The target was the transcription-repair coupling factor from Gammaproteobacteria.

Target sequence, possibly a single domain: MDNTYLTTSELSKRIKYDERVIREQLKDSVLFEGVHYIRPFGGRKILFIWERVEEEMLSGVSMQSLITGL

Starting antibody Fv, numbered sequentially along each chain: VH: QVQLVQSGAEVKKPGASVKVSCKASGYTFTKYAIHWVRQAPGQGLEWIGYIRPSNGDTYYNQKFKNRVTMTRDTSTSTAYMELSRLRSEDTAVYYCARWEFRYDEGVAVLAIWGQGTTLTVSS VL: DIQMTQSPSSLSASVGDRVTITCKASQSLTFNGNNYLNWYQQKPGKAPKLLIYAASSLQSGVPSRFSGSGSGTDFTLTISPVQAEDFATYYCQQLLSPLQTFGAGTKLELK

Co-folded model of the target and the binder:
């Protein structure tokens, strides 16, 4: 019902991915604006929607399998 | 309290089909993917695929892609795996297992398993 | 496809021994410091039981005589000291790729 909103730093601590991996590899490749994160006030700050990120983690594949490498 | 209970043993002839059920209880069924794994007598574990119960999305090991169909019934919290055009080498124990995430390590596991369903395919 | 090579295929041990089982992957299972490698124990007629996740983390309820180590392509499961209930088959599993694969298994038998 209620969503849990996380900064990139908070998400990083919760799922054990570095902040750079989240911003540079997961965002817009696996985690999309309007689905998994929002930009409050139309700004540069990003808040991830924990419940939507968790759905991806529980989907049956590891999220990194969906990324093309660094 | 969390458990997966599978349907009973099956005996089939070559060319037939089998549908194995996996009933979930003690948790929100649509939240976690269900994986299917088989084990032929005296052999190791072979991964078949998974289904995402929330939307029915599936992913199959290519070895089985043309013969396996995974479905679910969210009203009964039950996942199904159907294997068609059976051969003697499909004789195995078939397991369902729940995909879980370990937040301390950022890695998933299969920690909750059904009891297994024995399938025998013989003339 | 990521191939998993497990060795030895079987070994004999006595209660009290230290045993080591190895698992090698055809490519690195380490991504951003996370190891996508789990260990399972299986006894005859039973479903697999999770022992170790992420190469080295002990699953809740598993005795501390089980330990795991390794990264990259090389991983080990160590049982020390072996107890009577530890005679079973052990499997490693990679879950880095969507196509998940298990090692062929290592059967630990009473000497």

All structures and binding changes described here were computed, and none was confirmed by experiment.

The first step was VH A33G, in CDR-H1. Ala33 formed a backbone-to-backbone hydrogen bond with target Leu58 and rested against target Ser59. Predicted affinity showed no real departure from the starting design, which remained the current lead. Gly33 gave up the Ser59 contact but kept the hydrogen bond, while VL Asn34 lost its bond to the backbone of target Lys16. The alanine methyl group apparently added little.

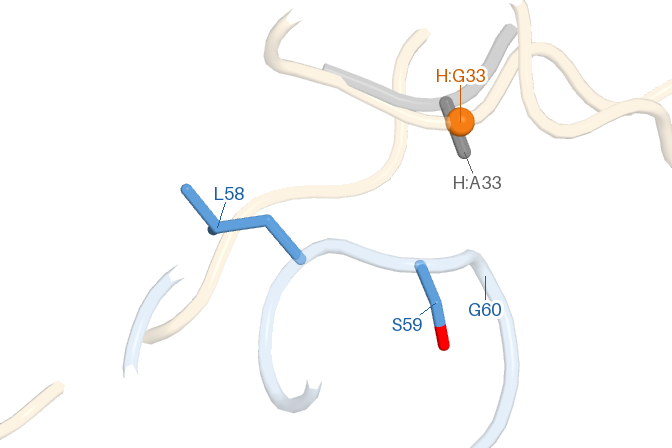
VH A33G is shown with target Leu58, Ser59 and Gly60, with the old side chain in gray, the new residue in orange and the target in blue. Each close-up shows one of several predicted models, with close polar atoms joined by dashes; only those that persist from model to model count as bonds in the text.

The second step paired VH Y103E, in CDR-H3, with VL L95T, in CDR-L3. Tyr103 lay against target Trp50 and Met57 and hydrogen-bonded to target Glu54, while the Leu95 backbone bonded to target Ser62. The variant was predicted to bind worse than the current lead and was dropped. It could not be placed reliably on the target. Glutamate may have suited the hydrophobic patch and its acidic neighbor poorly, but either edit could have been responsible.

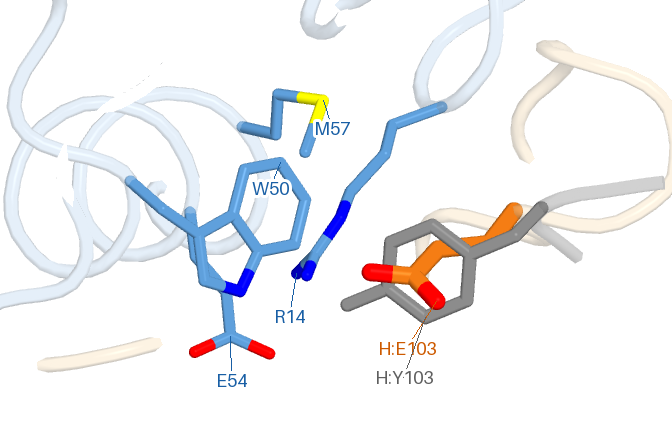
VH Y103E is shown with target Arg14, Trp50, Glu54 and Met57.

Next, VL L96V was examined. Leu96, in CDR-L3, touched target Gln64 and bonded to it through its own backbone. Modelled binding was enhanced, and the variant became the current lead. Val96 kept the backbone bond without the packing, and VL Tyr36 lost its hydrogen bond to Gln64. These contacts did not explain the gain, although a shorter, beta-branched side chain may have steadied the loop.

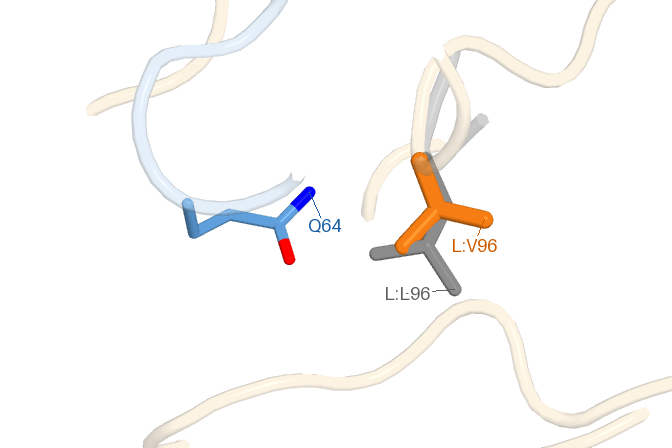
VL L96V is shown with target Gln64.

The fourth step was VL N32D, in CDR-L1, where Asn32 sat against target Tyr17 and Val21. After this edit the antibody was expected to bind more tightly, and it was carried forward. Asp32 kept both contacts, reached target Asp18 and hydrogen-bonded to its backbone. VL Pro98 also came to touch target Val61. A carboxylate is a good acceptor for a backbone amide, which probably outweighed the repulsion between the neighboring aspartates.

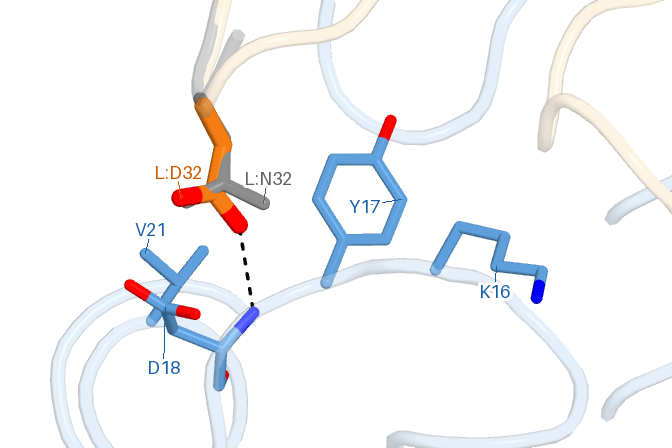
VL N32D is shown with target Lys16, Tyr17, Asp18 and Val21.

The fifth step combined VH A33G with VL P98R. Ala33 still met target Leu58 and Ser59, and Pro98, in CDR-L3, lay against target Val61 and Ser65. The antibody was now predicted to bind more readily, so both edits entered the current lead. Gly33 again kept only its backbone bond. Arg98 touched target Val61 and Leu66 and formed a backbone-to-backbone bond with target Leu70. VL Val96 and Ser97 also closed onto Leu70, and VL Phe31 reached target Thr68, while VL Tyr36 and Leu95 let go of target Ser62. Since A33G alone had been neutral earlier, P98R was the likelier cause. Replacing proline frees a backbone amide and loosens the loop, which may have mattered more than the added charge.

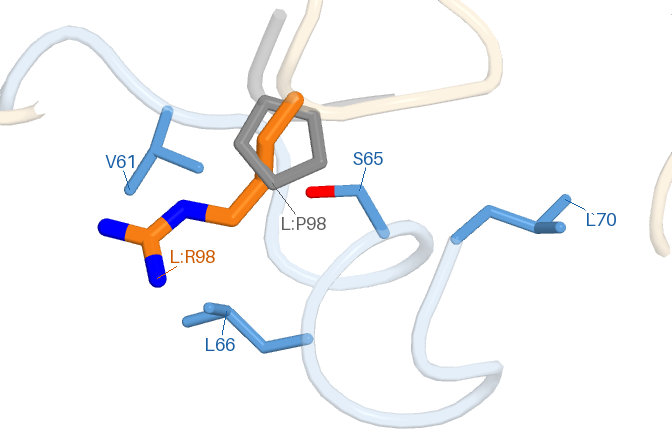
VL P98R is shown with target Val61, Ser65, Leu66 and Leu70.

The sixth step joined VH G33L to VL D32I. Gly33 bonded to the backbone of target Leu58, and Asp32 engaged target Tyr17, Asp18 and Val21. Set against the current lead, the variant's computed binding was far inferior, and it was discarded. No dependable bound arrangement emerged. Leucine may have crowded a close backbone approach, and the isoleucine side chain could not accept a hydrogen bond, but the two effects were not separated.

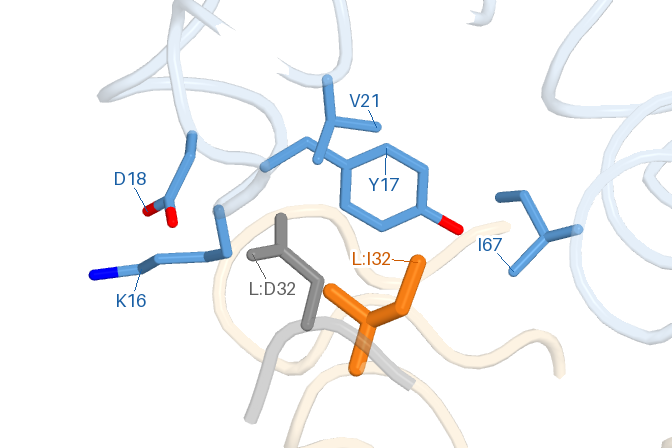
VL D32I is shown with target Lys16, Tyr17, Asp18, Val21 and Ile67.

The seventh step, VL T30L, changed a CDR-L1 threonine that had no lasting contact with the target. Predicted affinity stayed about level, and the current lead was retained. Leu30 found no stable partner either, so swapping a polar side chain for a hydrophobic one probably went unnoticed at the interface.

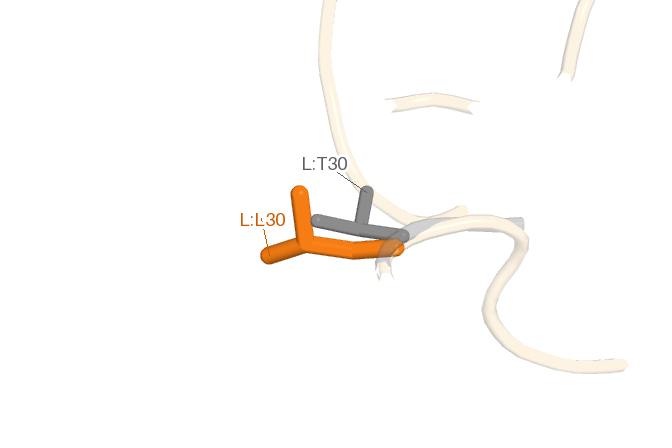
VL T30L is shown with no target residue near enough to draw.

The eighth step was VH W99H, in CDR-H3. Trp99 hydrogen-bonded to the backbone of target Met57 and spread across target Leu58, Gly60, Val61 and Ser62. The variant was predicted to bind far worse and was set aside. Its position on the target was uncertain. Histidine can also donate a hydrogen bond, but its smaller ring probably could not cover this surface, where a target helix gave way to a loop.

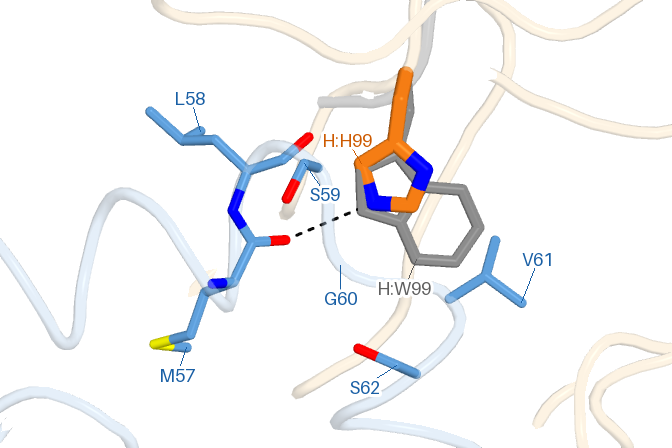
VH W99H is shown with the target stretch from Met57 to Ser62.

VL L99Q was examined next, at a CDR-L3 leucine that did not consistently meet the target. Modelled binding was essentially unaffected, and the edit was not kept. Gln99 was equally unengaged, suggesting that side-chain polarity mattered little here.

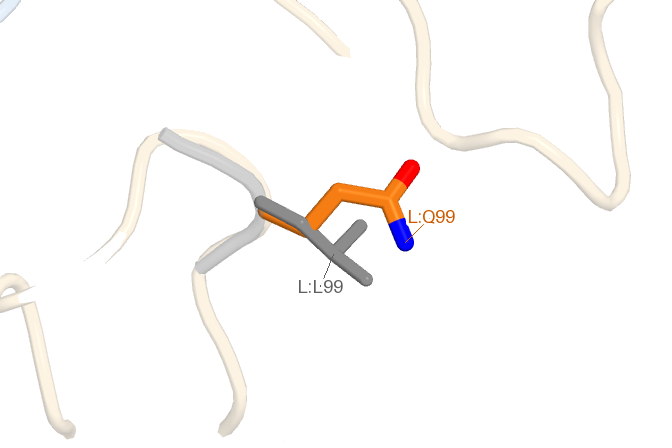
VL L99Q is shown without target residues, as none lay close enough.

The tenth step was VH G33W, at the glycine whose backbone bonded to target Leu58. After this edit the antibody was expected to bind far more loosely, and the current lead stood. The complex could not be modelled with confidence. With alanine and glycine comparable, and both the leucine and tryptophan variants faring badly, the simplest inference was that this position had room only for a small residue.

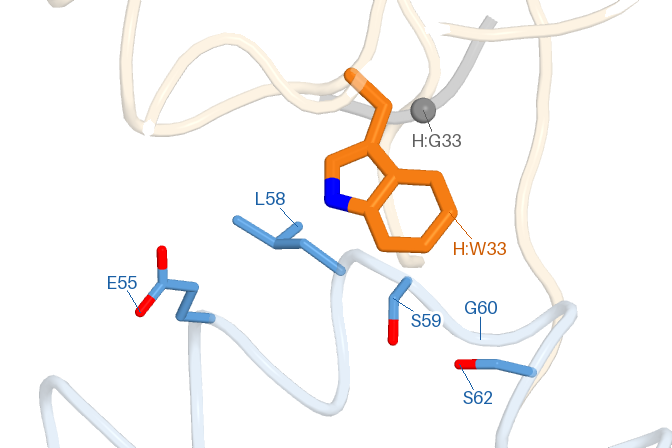
VH G33W is shown with target Glu55, Leu58, Ser59, Gly60 and Ser62.

The eleventh step, VH Y32M, replaced a CDR-H1 tyrosine that leaned on target Leu58. The antibody was predicted to bind much as before, so tyrosine stayed. Met32 touched the same leucine, implying that a hydrophobic surface could serve without the ring or hydroxyl group.

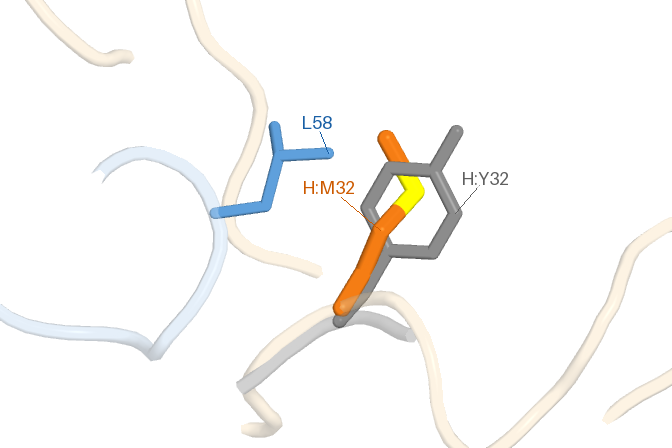
VH Y32M is shown with target Leu58.

The twelfth step made two CDR-H3 edits, VH Y103D and D104M. Tyr103 engaged target Trp50, Glu54 and Met57, whereas Asp104 only grazed target Lys16. Compared with the current lead, computed binding was far inferior, and neither edit was kept. Asp103 merely brushed target Arg14, Ile15 and Lys16, and Met104 remained marginal. New contacts from VH Phe101 to Ile15 and from VL Asn34 to Lys16 did not compensate. Losing the tyrosine's packing and hydrogen bond was a plausible cause, consistent with the second step, though neither step changed it alone.

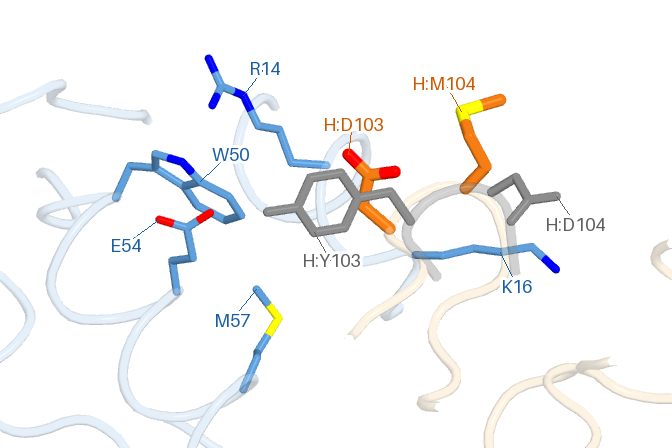
VH Y103D and D104M are shown with target Arg14, Lys16, Trp50, Glu54 and Met57.

The thirteenth step combined VH E105R, in CDR-H3, with VL T30L. Glu105 just reached target Lys16, and Thr30 had no steady partner. Predicted affinity improved, and both edits joined the current lead. Arg105 still only skimmed Lys16, and Leu30 stayed unengaged. Elsewhere, the VH Tyr103 backbone gained a bond to Lys16, while VL Asp32 and Tyr36 lost their interactions with target Tyr17. Because T30L alone had been neutral, E105R probably drove the gain. Charge attraction could not explain an arginine favored near a lysine, so a shift in the loop seemed more plausible.

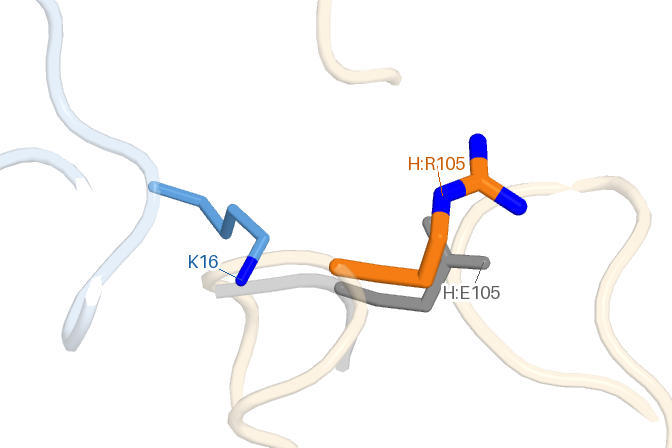
VH E105R is shown with target Lys16.

The fourteenth step paired VH Y50Q, in CDR-H2, with VH R105E. Tyr50 covered target Gly60 and Val61, and Arg105 lightly touched target Lys16. The variant was predicted to bind far worse and was dropped. Gln50 traded the packing for a bond to the Gly60 backbone, and Glu105 stayed peripheral. VH Tyr103 lost its Lys16 bond and VL Val96 left target Leu70, although gains elsewhere included a salt bridge from VH Lys31 to target Glu54. Undoing E105R probably cost something, but the size of the decline suggested that the aromatic ring mattered too.

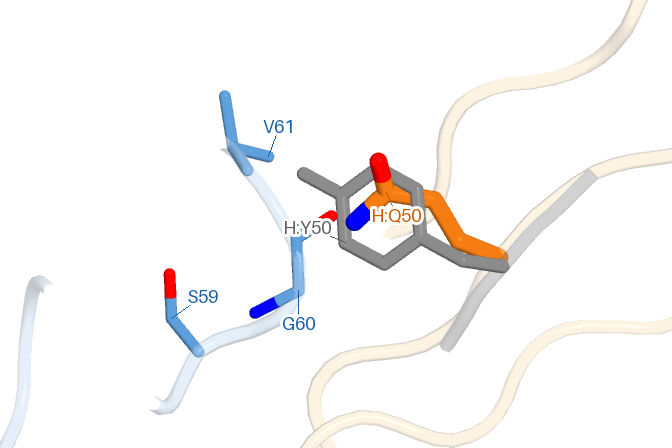
VH Y50Q is shown with target Ser59, Gly60 and Val61.

The fifteenth step combined VH Y32K with VH G106L. Tyr32 rested on target Leu58, and Gly106, in CDR-H3, made glancing contact with target Ile15, Lys16 and Tyr17. Modelled binding was greatly diminished, and the current lead was unchanged. No trustworthy placement was obtained. A charge beside Leu58, or bulk in place of a flexible glycine, could each have been to blame.

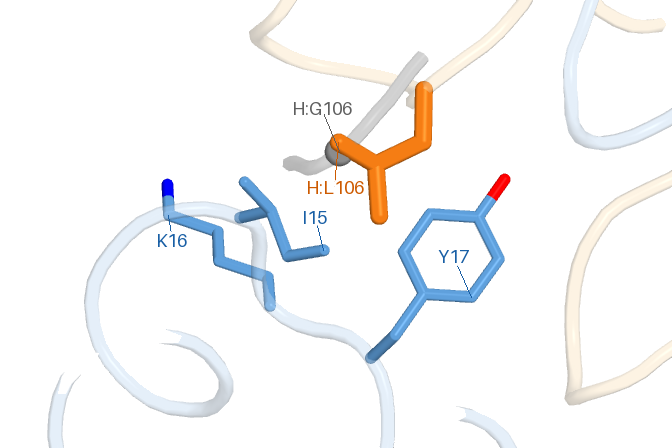
VH G106L is shown with target Ile15, Lys16 and Tyr17.

The best design overall came from the thirteenth step and carried VH A33G and E105R with VL T30L, N32D, L96V and P98R. It was predicted to bind far better than the start, with a confidently modelled interface.

Its sequence was: VH: QVQLVQSGAEVKKPGASVKVSCKASGYTFTKYGIHWVRQAPGQGLEWIGYIRPSNGDTYYNQKFKNRVTMTRDTSTSTAYMELSRLRSEDTAVYYCARWEFRYDRGVAVLAIWGQGTTLTVSS VL: DIQMTQSPSSLSASVGDRVTITCKASQSLLFDGNNYLNWYQQKPGKAPKLLIYAASSLQSGVPSRFSGSGSGTDFTLTISPVQAEDFATYYCQQLVSRLQTFGAGTKLELK

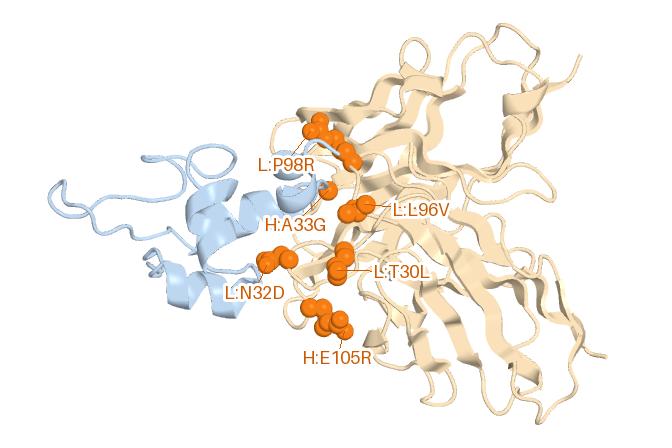
The final complex is shown with the target in pale blue, the antibody in pale orange and the side chains that differ from the start as orange spheres.

The predictions favored a binder that covered the target stretch from Met57 to Ser62 with aromatic side chains. The evidence was clearest for VH Trp99, and came from paired edits for VH Tyr50 and for VH Tyr103, which also met target Trp50 and Glu54. Beside target Leu58, they favored glycine or alanine at VH position 33 and accepted tyrosine or methionine at VH position 32. They preferred VL Asp32 against the backbone of target Asp18, valine at VL position 96 and, probably, VL Arg98 beside target Leu70 and VH Arg105 at the rim. VL positions 30 and 99 tolerated the changes tried. The main things to avoid were bulk at VH position 33 and a smaller ring at VH position 99, followed, less certainly, by an acid at VH position 103, glutamine at VH position 50, and lysine at VH position 32 together with leucine at VH position 106.